User: The target is shikimate kinase from Hymenobacter: MASEPELQRLYLIGMPGAGKTTLGRGLAVAYELPFLDLDEEIVRREGRSVADIFAAEGEDYFRAREAATLREVQQQPGRFVLATGGGTPCFHHNLEALLADGPVLYLEVPVVKLAARILAAAAQRPLLAGLPDRAALISRLDETLRHRTRFYDRAPLRCTADACSVENVRRLLAQYLSLA
The starting design is a 75-residue minibinder: MDDLLDYLEYFKRKIPERNPEKLRRLMFLMIERIFDFFEGEPESSEEADKLLEQIFELMREADSAYKELKREEEQ

Here is the predicted structure of the unmutated complex.
């Protein structure tokens, strides 16, 4: 019986605002897999919000807990689609851990589109209209991406902006899994 | 709401430390939290929007401090 290769685990990486959660939930539904969010898994284990963790312990502690939580999720049996935080691949050899455990999809969204998403969301709210300046936002996003590109570019799969749809990603994954 | 207050407290504490690398990472974290807010819970109150306004202002302060420290390094 020839059957199509089944997706076991899928990891999503990319800049904040790239749509990892939205796409990840859609893919999880399409593949009939549980959807996991790494930040939510951290919160479950810590018993407090990410904001509380930062306020009480700081970033280094958070990154260590992020790495430990990722390893715990990977050690347990099960299939899933997992959305990571924007910084997850950049710390504690987490990218290597992701690459070793399943397909990794980079949602590559140009910084001008990311900025437009923030500006559009802010424009819906009178107190936030006009904040921040578009050029300043693009500059900050570009600086972030520059420091993270060497991690994101190692993903074997990527979708770009509008092509980051469930339909297109399923086609990419089918092709990717067939070559294995 | 409580998450925004916690982030504001963290950001306010870290900016005066005047470490360029930490300020750069802090600004990246600020951007991440702004996106998380708009993606996760699009409904807002006037209170939440005022907290977000403060985060945008802190980002400007962090950027200004970062640029000042980089100029000092060049002297």
């Amino acid at each position: 019986m020839a059957s199509e290769p089944e997706l076991q685990r899928l990891y999503l990486i990319g800049m904040p605002g790239a749509g990892k959660t939205t796409l990840g939930r859609g893919l999880a539904v399409a593949y009939e897999l549980p959807f996991l969010d790494l930040d939510e898994e951290i919160v479950r284990r810590e018993g407090r919000s990410v904001a509380d963790i930062f306020a009480a312990e700081g970033e280094d502690y958070f990154r260590a807990r992020e790495a430990a939580t990722l390893r715990e999720v990977q050690q347990q049996p099960g299939r899933f689609v997992l959305a990571t935080g924007g910084g997850t691949p950049c710390f504690h050899h987490n990218l290597e851990a992701l690459l070793a455990d399943g397909p990794v999809l980079y949602l590559e969204v140009p910084v001008v589109k990311l900025a437009a998403r923030i500006l559009a969301a802010a424009a819906q709210r009178p107190l936030l209209a006009g904040l921040p300046d578009r050029a300043a936002l693009i500059s900050r996003l570009d600086e972030t991406l520059r420091h993270r590109t060497r991690f994101y570019d190692r993903a074997p799969l990527r979708c770009t902006a509008d092509a980051c749809s469930v339909e297109n990603v399923r086609r990419l994954l089918a092709q990717y899994l067939s070559l294995a | 709401m409580d998450d925004l207050l916690d982030y504001l407290e963290y950001f306010k504490r870290k900016i005066p430390e005047r470490n360029p690398e930490k300020l750069r990472r802090l600004m990246f974290l600020m951007i991440e939290r702004i996106f998380d807010f708009f993606e996760g819970e699009p409904e807002s109150s006037e209170e939440a929007d005022k907290l977000l306004e403060q985060i945008f202002e802190l980002m400007r302060e962090a950027d200004s401090a970062y640029k000042e420290l980089k100029r000092e390094e060049e002297q």
Where does it sit?

Model: Binder helix 1 lies against target A51 to E59. Helix 2 runs past the P16 and G87 loops and the helix bearing R140 and R148, while helix 3 meets the target's R125 to P132 stretch. All structures and binding effects here are computed, with none measured in a laboratory. Each mutant is compared with the reference, the best design so far.

User: Binder E32 touches target P16, hydrogen-bonds to the G87 backbone and pairs with R148. F35 rests on target P16, G17, L114 and I118. What does E32F/F35H do?

Model: It is predicted to be severely damaging. No reliable binding arrangement emerges. Losing the glutamate's polar bonds is a plausible cause, but the two mutations cannot be separated.

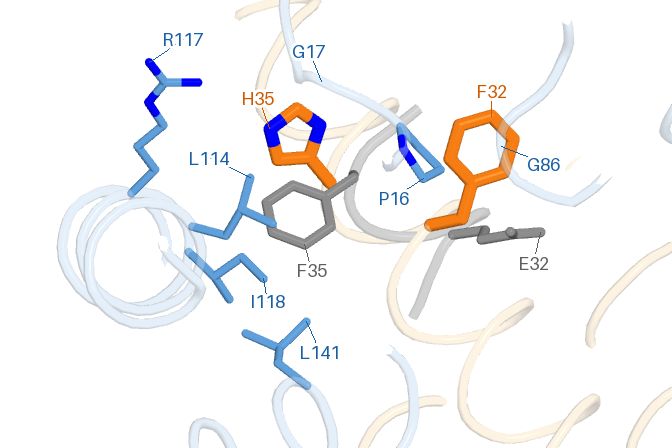
E32F/F35H near target P16, G86 and I118, with old side chains gray, new ones orange and target residues blue. The close-ups each come from a single predicted structure, whose polar contacts are dashed; some don't hold up in repeat predictions, and the text doesn't count them.

User: And D6Y/L29V? Binder D6 lies on target A51, D52 and A55, and L29 on F54.

Model: This pair is predicted to be advantageous and becomes the reference. Y6 keeps the same neighbors, probably covering them without the repulsion from target D52. V29 touches target F54 and E59. Either mutation could supply the gain.

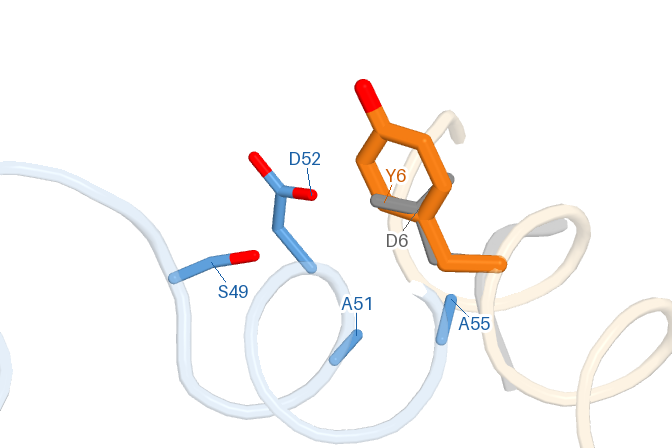
D6Y beside target A51, D52 and A55.

User: Binder F37 now only grazes target R125. What about F37M?

Model: The change is predicted to be damaging. M37 has no lasting target contact, though so small a loss hardly explains the result.

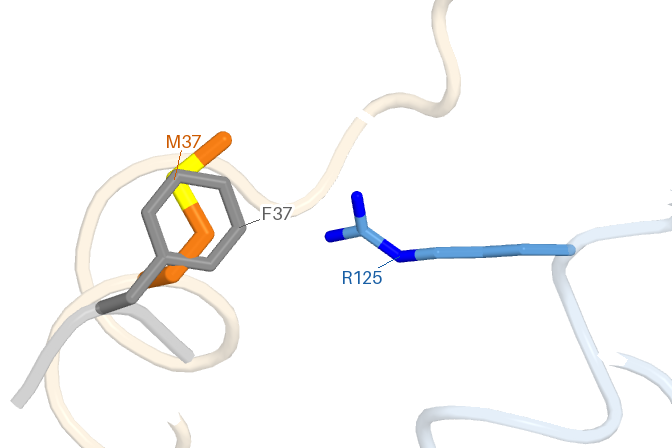
F37M beside target R125.

User: Binder D36 sits near another negative charge, target D39. How does D36N fare?

Model: It is predicted to be strongly damaging. N36 makes no stable target contact, and elsewhere binder E32 loses a salt bridge to target R63. The contacts offer no clear reason why relieving an apparent repulsion costs so much.

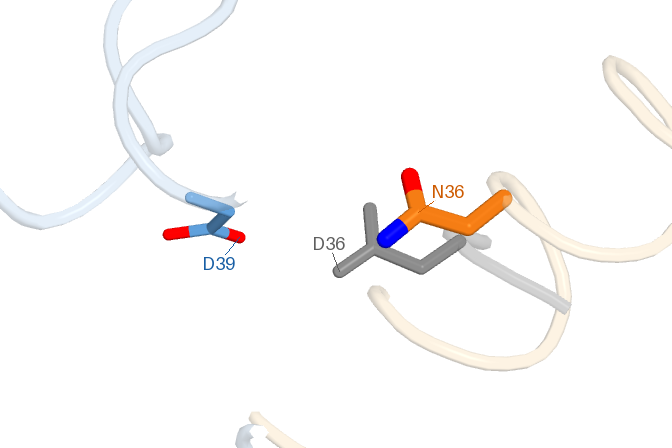
D36N beside target D39.

User: What of E17D/F35T? Binder E17 is in a loop without persistent target contact, while F35 touches target P16, G17, L114, I118 and L141.

Model: Together they are predicted to be advantageous, and both carry forward. D17 stays unengaged, and T35 touches just target P16 and I118. A smaller side chain may fit more easily here, although E17D could also contribute.

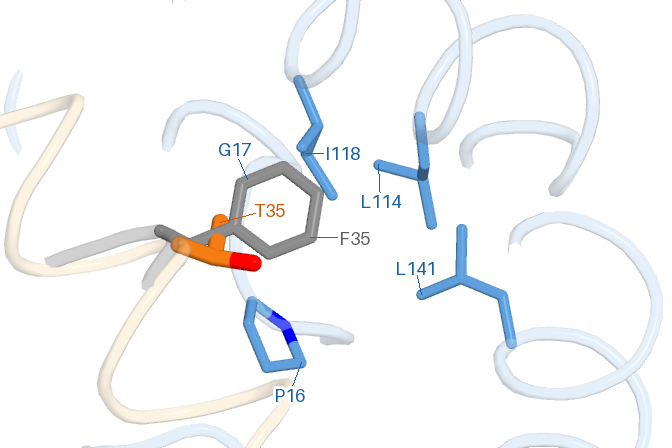
F35T among target P16, G17, L114, I118 and L141.

User: In this reference, binder E32 touches target P16, bonds to the G86 and G87 backbone and pairs with R63 and R148. What happens with E32Y?

Model: This mutation is predicted to be highly damaging. Y32 lies against target P16 and G85 and hydrogen-bonds to D39, while binder F28 shifts its contacts. A bulky neutral ring probably cannot replace a carboxylate among arginines and backbone amides.

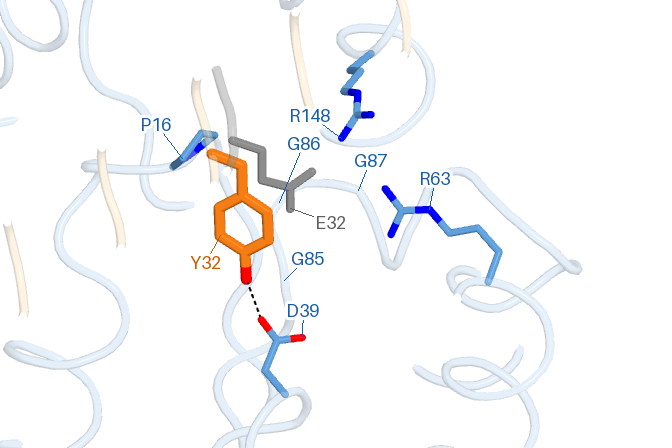
E32Y near target P16, D39, R63, G85 to G87 and R148.

User: Binder R25 forms salt bridges with target E59 and D60, and F56 rests on L128, L131 and P132. What about R25A/F56Y?

Model: The mutant is predicted to be severely damaging, with no dependable docked structure. Alanine cannot form those bridges, and tyrosine brings a hydroxyl to a greasy patch. Either might be responsible.

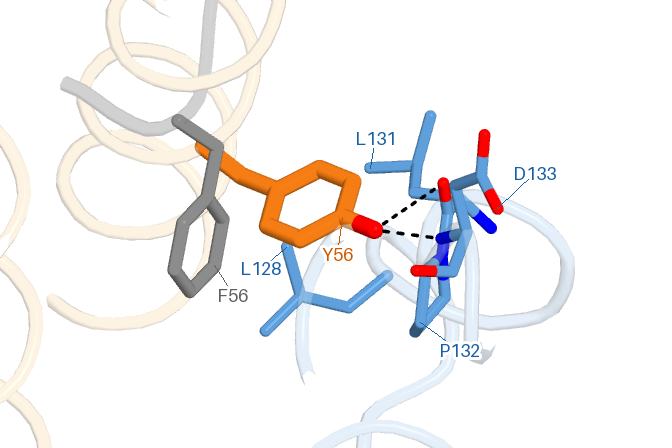
F56Y beside target L128, L131 and P132.

User: And I31K/Y66W? Binder I31 contacts target L137 and L141, and Y66 hydrogen-bonds to E143.

Model: These are predicted to be very damaging, and the binder's placement becomes uncertain. Lysine may be ill suited to leucine neighbors near target R140, but the loss of the tyrosine hydroxyl could matter too.

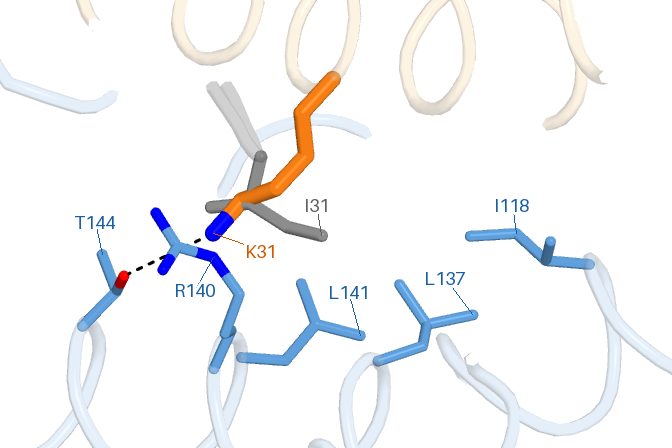
I31K near target L137, R140 and L141.

User: Binder F28 lies against target E143, T144 and H147. What does F28E do?

Model: It is predicted to be advantageous, giving a new reference. E28 still touches target T144 and gains a salt bridge to R148, which likely outweighs the lost ring contacts. Binder Y66 also settles against target R140 and E143, although E32 gives up its bonds to R63 and G87.

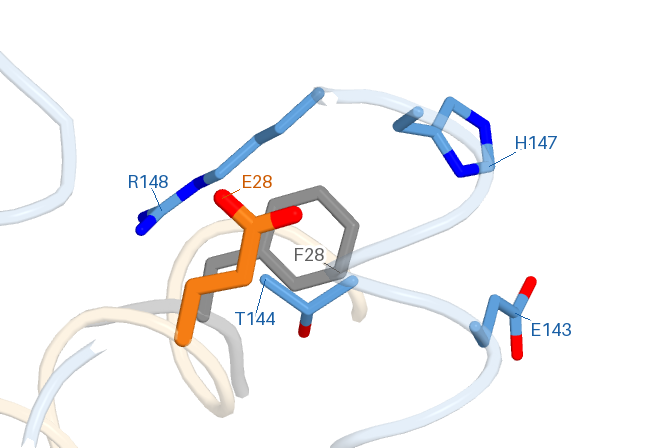
F28E near target E143, T144, H147 and R148.

User: How about L5E/F37W? Binder L5 has no regular target partner, and F37 brushes target R125.

Model: The pair is predicted to be tolerated, with no real change, so the reference stays. E5 remains unengaged, while W37 rests on target R125. Given the methionine result, position 37 may prefer an aromatic ring, though tryptophan is not tested alone.

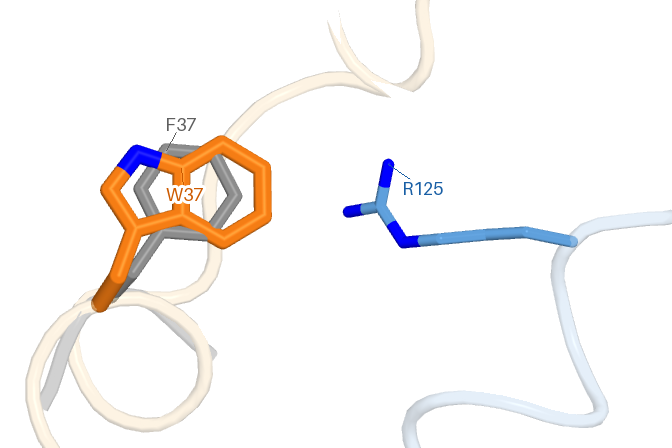
F37W beside target R125.

User: Binder E53 skims target L127, L128 and L131. What about E53K?

Model: The charge reversal is predicted to be neutral and is not kept. K53 leans on target L131. With no charged partner among those leucines, the sign probably matters little.

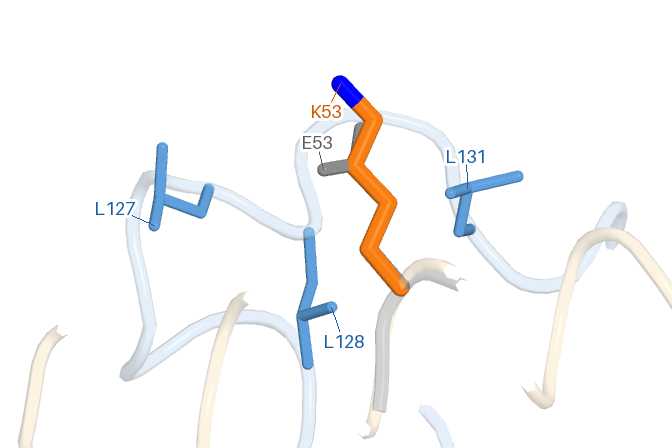
E53K near target L127, L128 and L131.

User: Binder E32 now touches target P16, bonds to the G86 backbone and pairs with R148. And E32I?

Model: Isoleucine there is predicted to be strongly damaging. It retains only the target P16 contact. Together with E32Y, this suggests that the position depends on the glutamate's charge and hydrogen bonding.

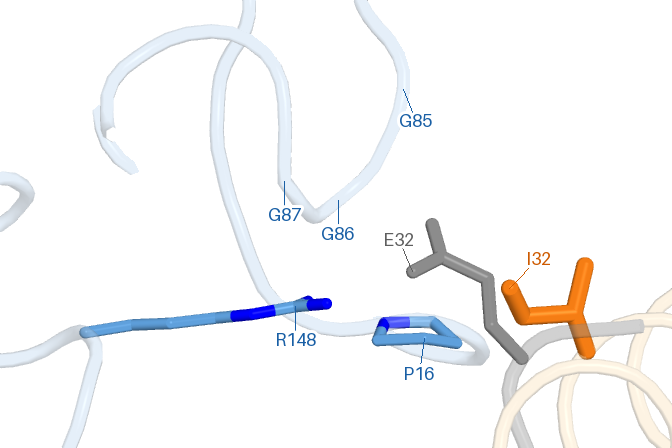
E32I near target P16, G85 to G87 and R148.

User: What does M27L/D49N do? Binder M27 rests on target R140, while D49 pairs with R125 and touches L127.

Model: It is predicted to be tolerated without a gain, leaving the reference unchanged. L27 keeps the target R140 contact. N49 hydrogen-bonds to target R125 and the P126 backbone and touches L128, which may compensate for the salt bridge.

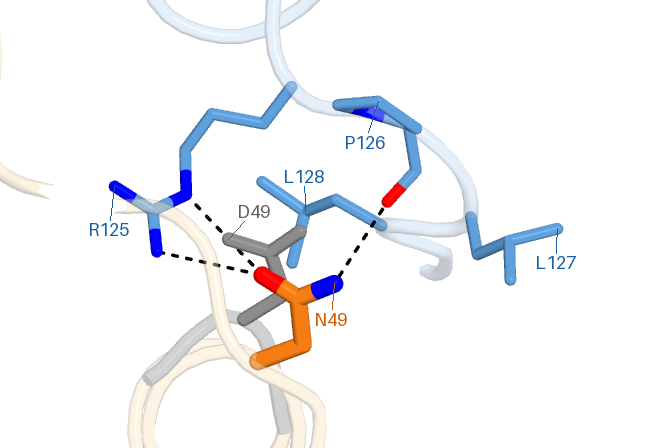
D49N beside target R125 to L128.

User: Binder R25 pairs with target E59 and D60 and touches F91. R33 pairs with target D39 and touches V50. What about R25D/R33Y?

Model: This combination is predicted to be highly damaging. D25 puts a negative charge near target E59, and Y33 holds no consistent contact. Both arginines' salt bridges disappear, a likely cause that cannot be assigned to just one.

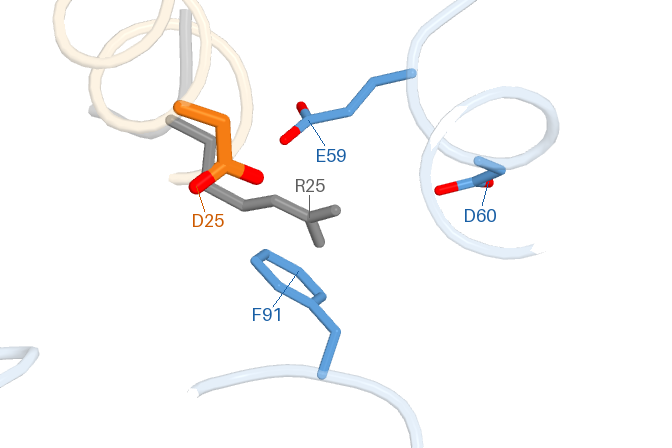
R25D near target E59, D60 and F91.

User: And E28L/E43Q? Binder E28 touches target T144 and pairs with R148, while loop residue E43 grazes R125.

Model: The mutant is predicted to be strongly damaging. L28 touches target T144 and R148 but cannot form a salt bridge, and Q43 still only grazes R125. The missing charge at 28 is the likelier cause, in line with F28E, though it is not isolated here.

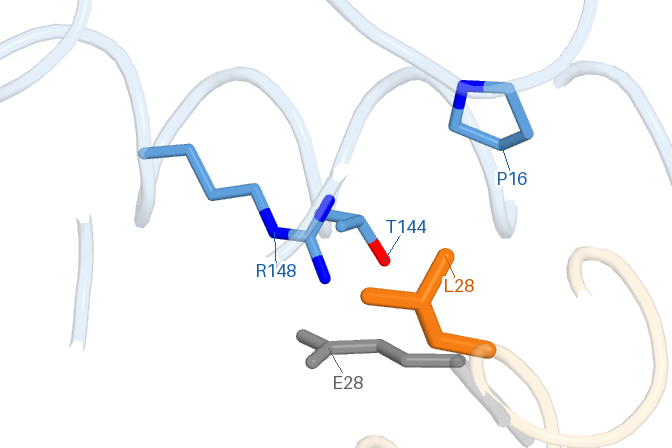
E28L near target P16, T144 and R148.

User: Binder Y10 covers target F54, A55 and G58 and bonds to the E59 backbone. R25 has its contacts with target E59, D60 and F91. What of Y10I/R25F?

Model: It is predicted to be very damaging. I10 touches target A51 and A55, F25 meets F54, E59 and F62, and binder D3 loses target S49 and A51. The lost hydrogen bond and salt bridges may both let helix 1 slip.

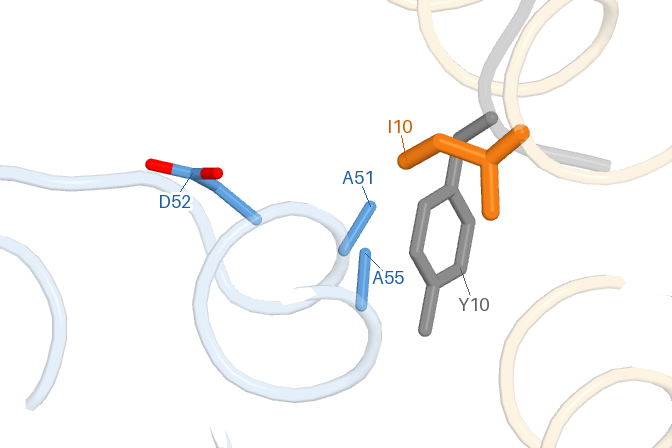
Y10I near target A51, D52 and A55, with the old binder overlaid on the new pose.

User: Which design is best overall?

Model: The one carrying D6Y/E17D/F28E/L29V/F35T: MDDLLYYLEYFKRKIPDRNPEKLRRLMEVMIERITDFFEGEPESSEEADKLLEQIFELMREADSAYKELKREEEQ
It is predicted to be far better than the start, and its interface is modelled with confidence.

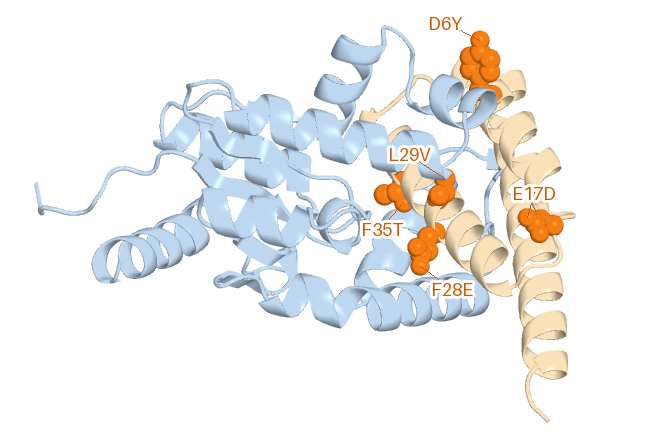
The final complex, with the target pale blue, the binder pale orange and side chains that differ from the start as orange spheres.

User: What does this target want from a binder?

Model: The predictions favor charge matching along binder helix 2. Single mutations support glutamates at 28 and 32, both reaching target R148, with E32 also bonding to the glycine loop backbone. They also favor keeping D36, for unclear reasons. Arginine at 25 appears to suit target E59 and D60, although every replacement comes with another mutation.

Paired mutations give less direct support for binder Y6 and Y10 over the target's A51 to G58 surface, V29 on F54, R33 near D39 and a small T35 by P16. The same holds for hydrophobic I31 and F56 against the target's leucines, and Y66 near E143. Binder positions 5, 27, 49 and 53 accept the changes tried, and 37 seems to prefer an aromatic ring.

The predictions argue against hydrophobic or aromatic residues at 28 and 32, asparagine at 36 and methionine at 37. More tentatively, they disfavor lysine at 31 and removing the arginine at 25.